# A nanobody against a peroxiredoxin family protein

The target was a peroxiredoxin family protein from Alteromonadaceae.

Target sequence: MFNFKHAIVTTLMIFITACSSSGINKEQLLSASYSDVEAVNLKVGQQAPNFSLNNSANEKVSLTQILDKKHAMLVFYRGEWCPYCISNLESFESVLPELAKHNVQLVGISPDAVSTNKNTQRSFGQDYLFLSDSDLTVSQLFGIKRDEKIPHPAVFLIKQDGSIAWYHASKNIKVRPSGEQMLEVIKAKL

Starting nanobody, numbered sequentially along the chain: DVQLVESGGGLVQAGGSLGLSCAASGTIFGITYVGWYRQAPGKQREMVATSNIRLYAIYADSAKGRFTISRDNAKNTVYLQMNSLKPEDTAVYYCNYIVFNEGDPPEEYWGQGTQVTVSS

All structures and binding effects described here were predicted by computation, not measured.

## The CDR2 and CDR3 contacts

The first mutant was N52D+F100G. The binder's Asn52 hydrogen-bonded to target Glu80, and Phe100 lay against target Trp81, Pro83 and Tyr84. With these edits, binding was predicted to weaken relative to the starting design. No reliable pose emerged. Placing an acid beside Glu80 and removing an aromatic ring were both plausible costs.

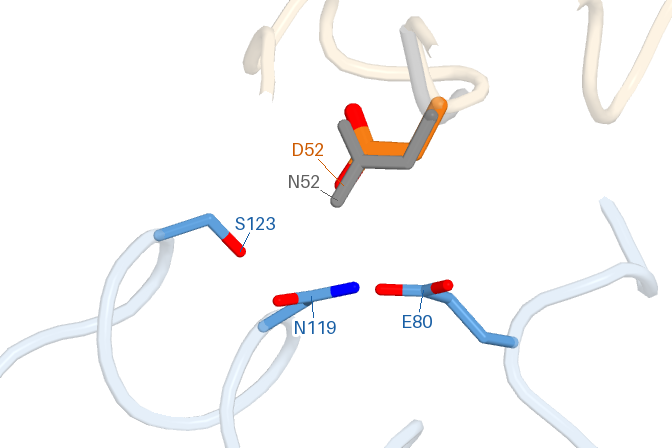
N52D laid onto the earlier pose near target Glu80, Asn119 and Ser123, with the old side chain gray, the new one orange and target residues blue. Here and below, any dashes link polar atoms that lie close in one sampled model; the description keeps to bonds found in a majority of the models.

In Y56V+I58D+P106G, the original Tyr56 touched target Arg122 and Ser123, Ile58 touched target Asn119, and Pro106 rested on target Trp81. For predicted binding, the combination was neutral, and it was not kept. Val56 retained Ser123, Asp58 retained Asn119, and the binder's Ala57 backbone gained a hydrogen bond to Arg122, but Gly106 hardly reached Trp81. Gains and losses may have cancelled.

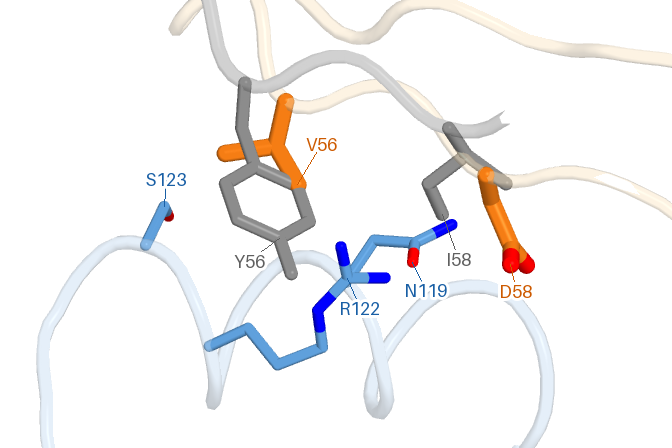
Y56V and I58D beside target Asn119, Arg122 and Ser123.

F100P+D104T+P106N replaced two residues resting on target Trp81, along with Asp104, which formed salt bridges with target Arg78 and Arg146. Estimated affinity fell far below that of the start. The binder could not be placed with confidence, perhaps because so much of CDR3's contact surface changed together.

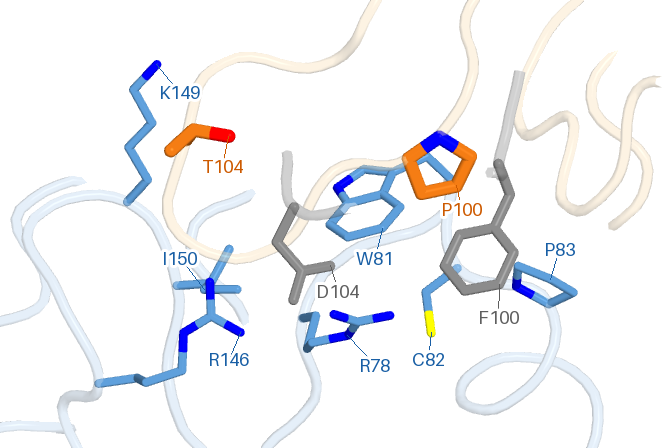
F100P and D104T laid onto the earlier pose near target Arg78, Trp81, Pro83 and Arg146.

N52D+F100L+P105I revisited Asn52 at target Glu80 and Phe100 at target Trp81, and replaced Pro105, which touched target Lys149. It yielded a much looser predicted binder, again without a dependable pose. Every mutant lacking Phe100 had lost ground, suggesting that the ring mattered, though none changed it alone.

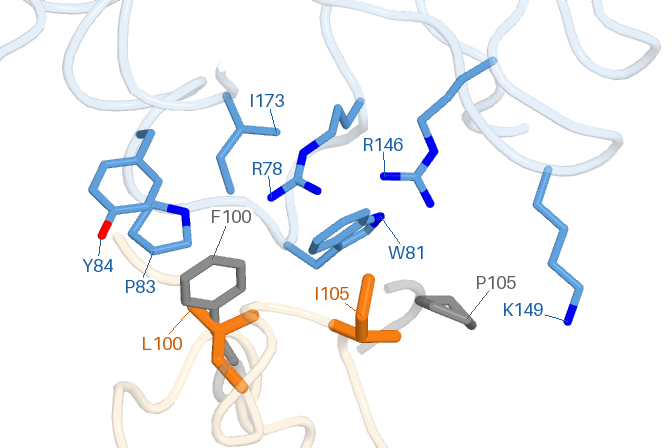
F100L and P105I laid onto the earlier pose near target Trp81, Pro83, Tyr84 and Lys149.

Y56V+I58D+I98V repeated the CDR2 edits facing target Asn119, Arg122 and Ser123, and shortened Ile98, which grazed target Trp81. Binding was expected to strengthen, and this mutant became the current lead. Val56 touched both Arg122 and Ser123, Asp58 hydrogen-bonded to Asn119, and the Ala57 backbone again bonded to Arg122. Val98 remained marginal. Aspartate plausibly suited the neighbouring amide, but the CDR2 pair had also appeared in a neutral mutant, so keeping Pro106 or introducing Val98 may have made the difference.

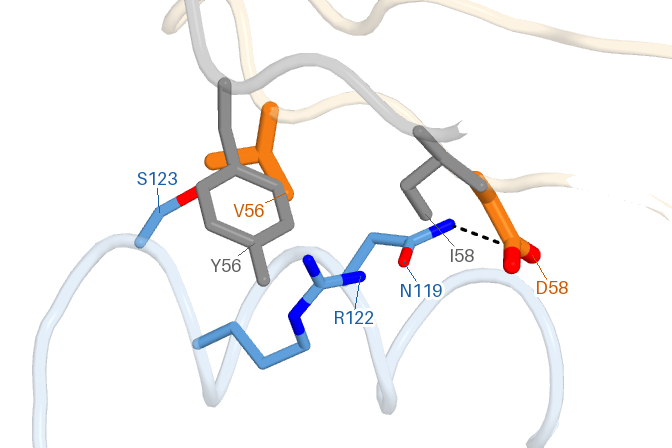
Y56V and I58D facing target Asn119, Arg122 and Ser123.

## CDR3 near target Trp81 and Arg146

D104G removed an aspartate that, in the current lead, no longer formed its salt bridges and only brushed target Arg78, Trp81 and Arg146. The edit was beneficial for modelled binding and was carried forward. Gly104 also made only glancing contacts, and hydrogen bonds from Asp58 to target Asn119 and from Glu102 to target Tyr84 disappeared. The contacts did not explain the gain, though glycine may have relaxed the loop.

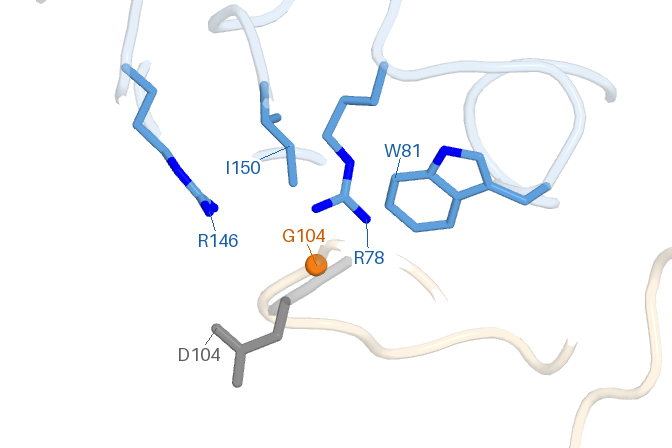
D104G among target Arg78, Trp81, Arg146 and Ile150.

V98W+P105W enlarged Val98, at the edge of target Trp81, and Pro105, then against target Lys149 and Ile150. Affinity was estimated to be lower than the current lead's. Trp105 reached Trp81 and Ile150, but Trp98 found no lasting partner. The pose shifted, with Val56 losing target Arg122 and Phe100 losing target Cys82. Despite some new contacts, the added bulk probably disturbed the fit.

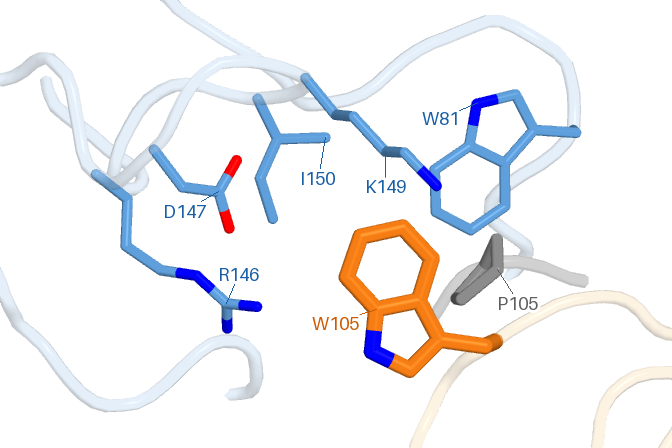
P105W near target Trp81, Lys149 and Ile150, with the old binder laid onto the new pose.

G104K put lysine where glycine had skimmed target Arg78, Trp81, Arg146 and Ile150. The result was a far looser predicted binder. Lys104 merely grazed Trp81 and Arg146. With glycine preferred over both aspartate and lysine, the loop may have accommodated side chains poorly here, and positive charge near the arginines probably added to the cost.

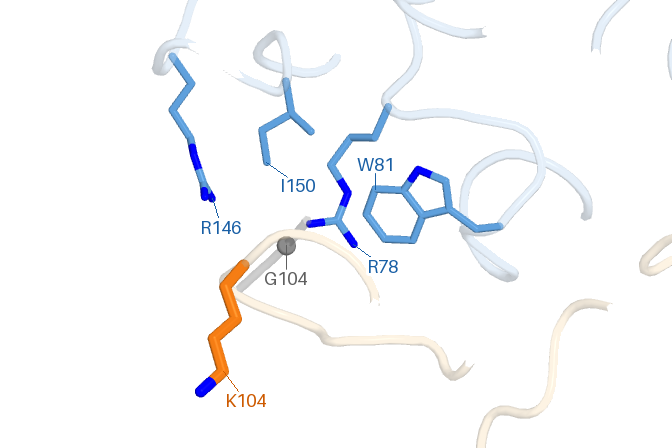
G104K among target Arg78, Trp81, Arg146 and Ile150.

## CDR1 and the neighbouring loops

Y33R+A57L changed Tyr33, which scarcely touched target Glu80, and Ala57, whose backbone bonded to target Arg122. With both applied, binding was predicted to strengthen, giving a new current lead. Arg33 formed a salt bridge with Glu80, and Leu57 kept the backbone bond. The binder's Arg54 and Asp58 gained hydrogen bonds to target Ser123 and Asn119, respectively, while Asn52 came off Glu80. The charge pair was the likeliest explanation, although neither edit was tested alone.

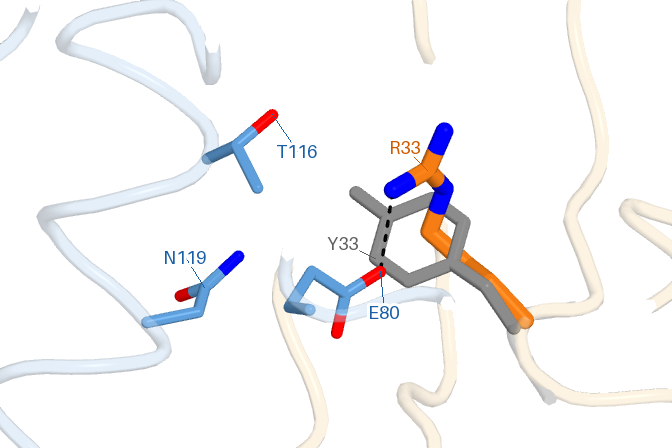
Y33R near target Glu80, Thr116 and Asn119.

In G30Q+G103D+P106G, the outgoing Gly30 had no stable contact, Gly103 bonded through its backbone to target Arg146, and Pro106 sat on target Trp81. The computed effect on binding was neutral, leaving the current lead in place. Gln30 met target Pro83, Asp103 kept the backbone bond, and the CDR3 backbone gained bonds to target Arg78. Gly106 largely let go of Trp81 while Val98 settled against it, so the changes may have balanced.

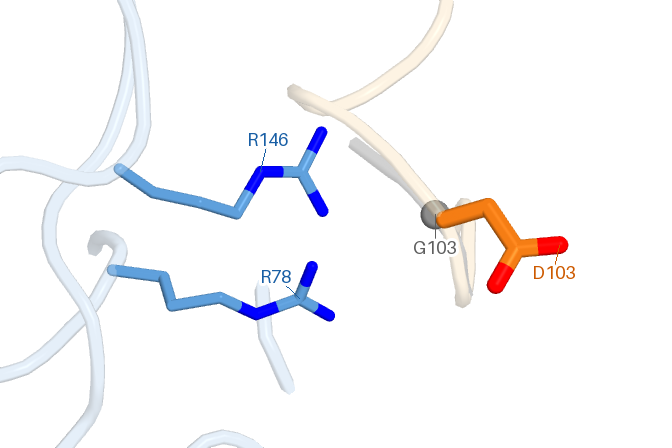
G103D beside target Arg78 and Arg146.

D58T replaced the aspartate hydrogen-bonded to target Asn119. Estimated affinity was far below the current lead's. Thr58 bonded to both Asn119 and target Arg122, yet the pose moved and Val56 lost its contact with Asn119. The local bonds did not explain so large a loss; aspartate's charge or shape may have helped to position CDR2.

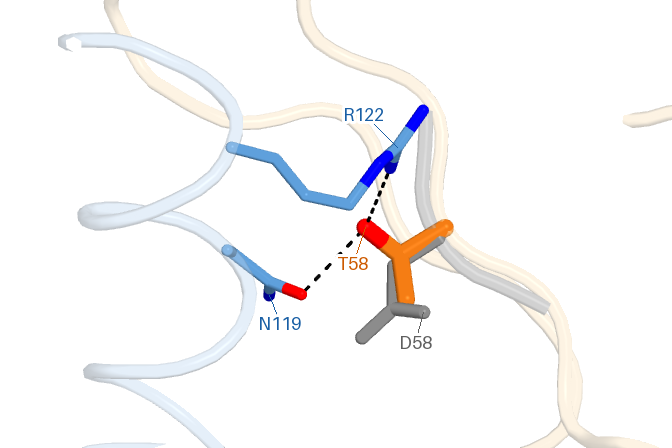
D58T near target Asn119 and Arg122, with the old binder laid onto the new pose.

G103D alone changed the glycine whose backbone bonded to target Arg146. It gave a binder predicted to match the current lead and was not retained. That bond survived, and the backbones of Asn101 and Gly104 gained bonds to target Arg78. The acid itself formed no salt bridge, perhaps explaining the lack of benefit.

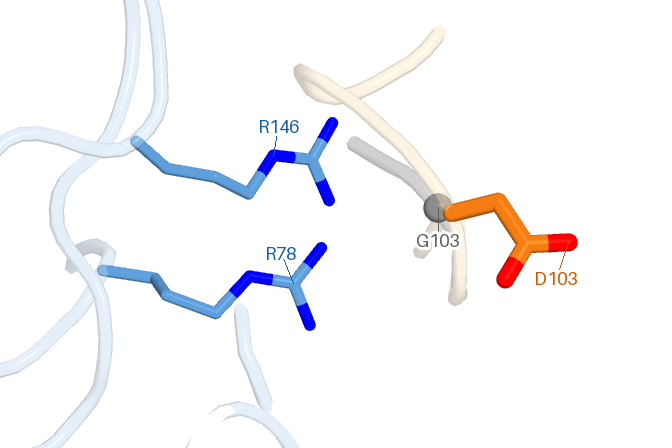
G103D near target Arg78 and Arg146.

G30Q alone added a side chain where glycine had no steady partner. Binding was expected to stay about the same, and the current lead stood. Gln30 only brushed target Pro83, consistent with a peripheral position.

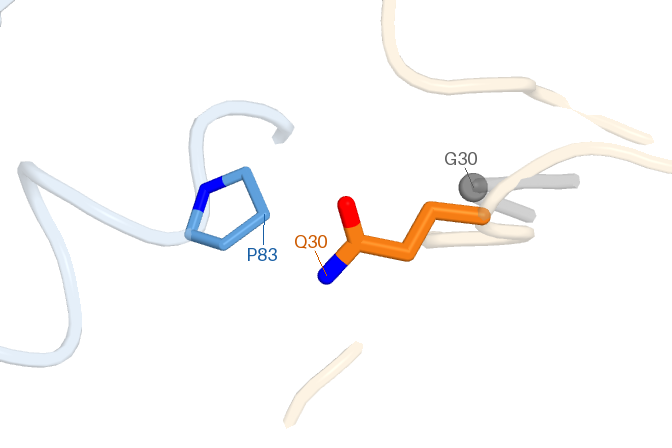
G30Q beside target Pro83.

## Around target Glu80 to Ile86

R33H+I53L+N101F altered Arg33, paired with target Glu80; Ile53, against target Pro83 and Ile86; and Asn101, lightly touching target Arg78 and Trp81. The set was strongly detrimental to predicted binding. His33 touched Trp81 but offered Glu80 only a hydrogen bond, Leu53 kept both partners, and Phe101 found none. CDR2 contacts also rearranged, and Asp58 lost its bond to target Asn119. Losing the salt bridge probably contributed, but the edits could not be separated.

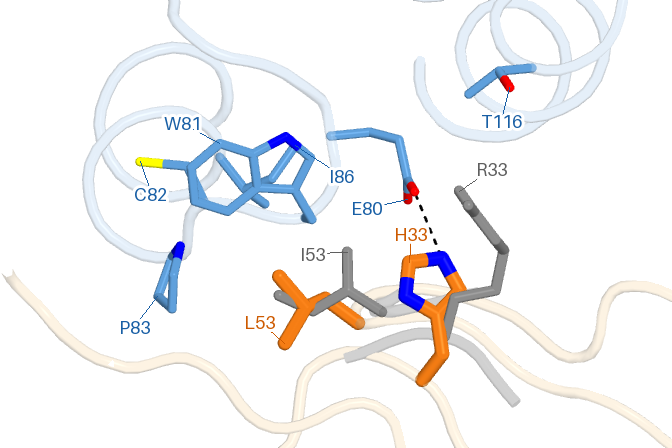
I53L and R33H near target Glu80, Trp81, Pro83 and Ile86.

G30Q+G103D combined edits at the unengaged Gly30 and at Gly103, backbone-bonded to target Arg146. Estimated affinity was close to the current lead's, and the pair was not kept. Gln30 grazed target Pro83, Asp103 preserved the bond, Phe100 reached target Ile173, and the Asn101 backbone bonded to target Arg78. As in the single mutants, the extra contacts apparently added little.

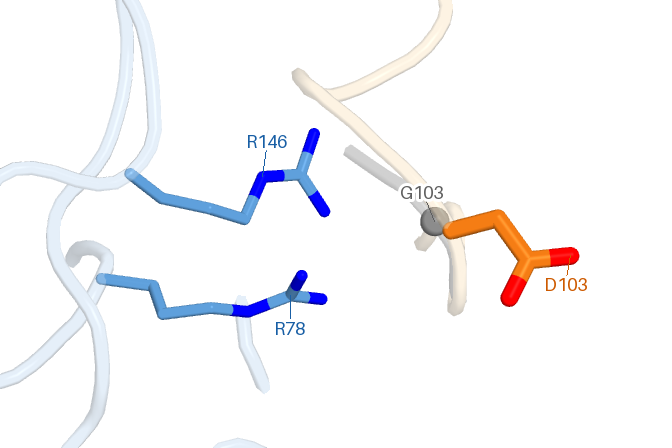
G103D with target Arg78 and Arg146.

F100Y+G103E+P105V changed Phe100, lying across target Trp81 through Tyr84; Gly103, bonded to target Arg146; and Pro105, on target Lys149. It produced a much looser modelled binder. Tyr100 retained only Pro83, and Val105 disengaged. Glu103 took over the salt bridge to target Lys174 from the binder's Glu102, which also lost its backbone bond to target Arg78, and Arg33 lost its bridge to target Glu80. The added hydroxyl, the competing acid or the missing proline could each have unsettled CDR3.

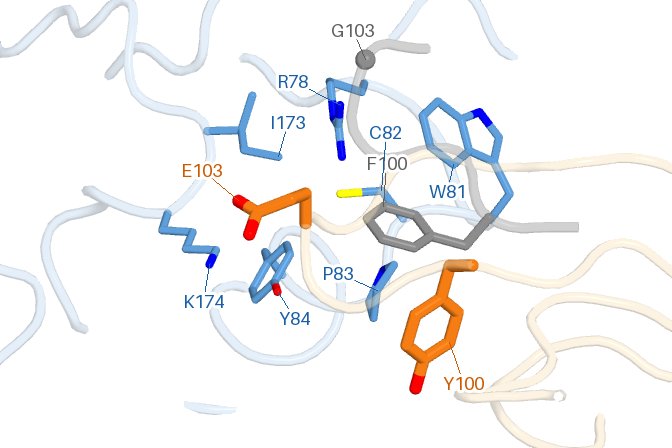
F100Y and G103E near target Trp81, Pro83, Tyr84 and Lys174.

## The whole interface

The best design was the lead established by Y33R+A57L, carrying Y33R+Y56V+A57L+I58D+I98V+D104G in all. It was predicted to bind far better than the start, with a confidently modelled interface.

Final sequence: DVQLVESGGGLVQAGGSLGLSCAASGTIFGITRVGWYRQAPGKQREMVATSNIRLVLDYADSAKGRFTISRDNAKNTVYLQMNSLKPEDTAVYYCNYVVFNEGGPPEEYWGQGTQVTVSS

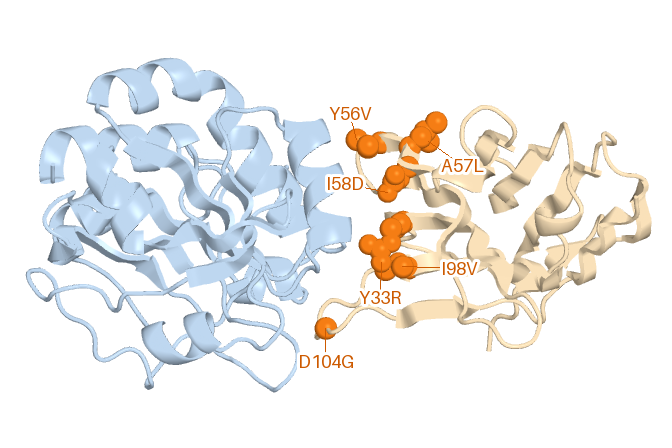
The final complex, with the target pale blue, the binder pale orange and side chains that differ from the start as orange spheres.

The predictions favored hydrophobic cover over target Trp81 through Ile86, supplied by the binder's Phe100, Ile53, Thr32 and Pro106, with Pro105 on nearby target Lys149. Around that patch they favored complementary charges: Arg33 for target Glu80, Arg54 for target Glu90 and Glu93, and Glu102 for target Lys174, although Arg54 and Glu102 were never varied. Along target Asn119 to Ser123, the preferred CDR2 combined a compact Val56, a backbone bond from position 57 and aspartate at 58. Glycine was preferred at binder position 104, while Gln30 and Asp103 were tolerated without gain.

The clearest things to avoid in these predictions were lysine at 104 and threonine at 58. Combinations that replaced Phe100, Pro105 or Arg33 also fared poorly, and extra hydrogen bonds did not rescue mutants whose pose had shifted.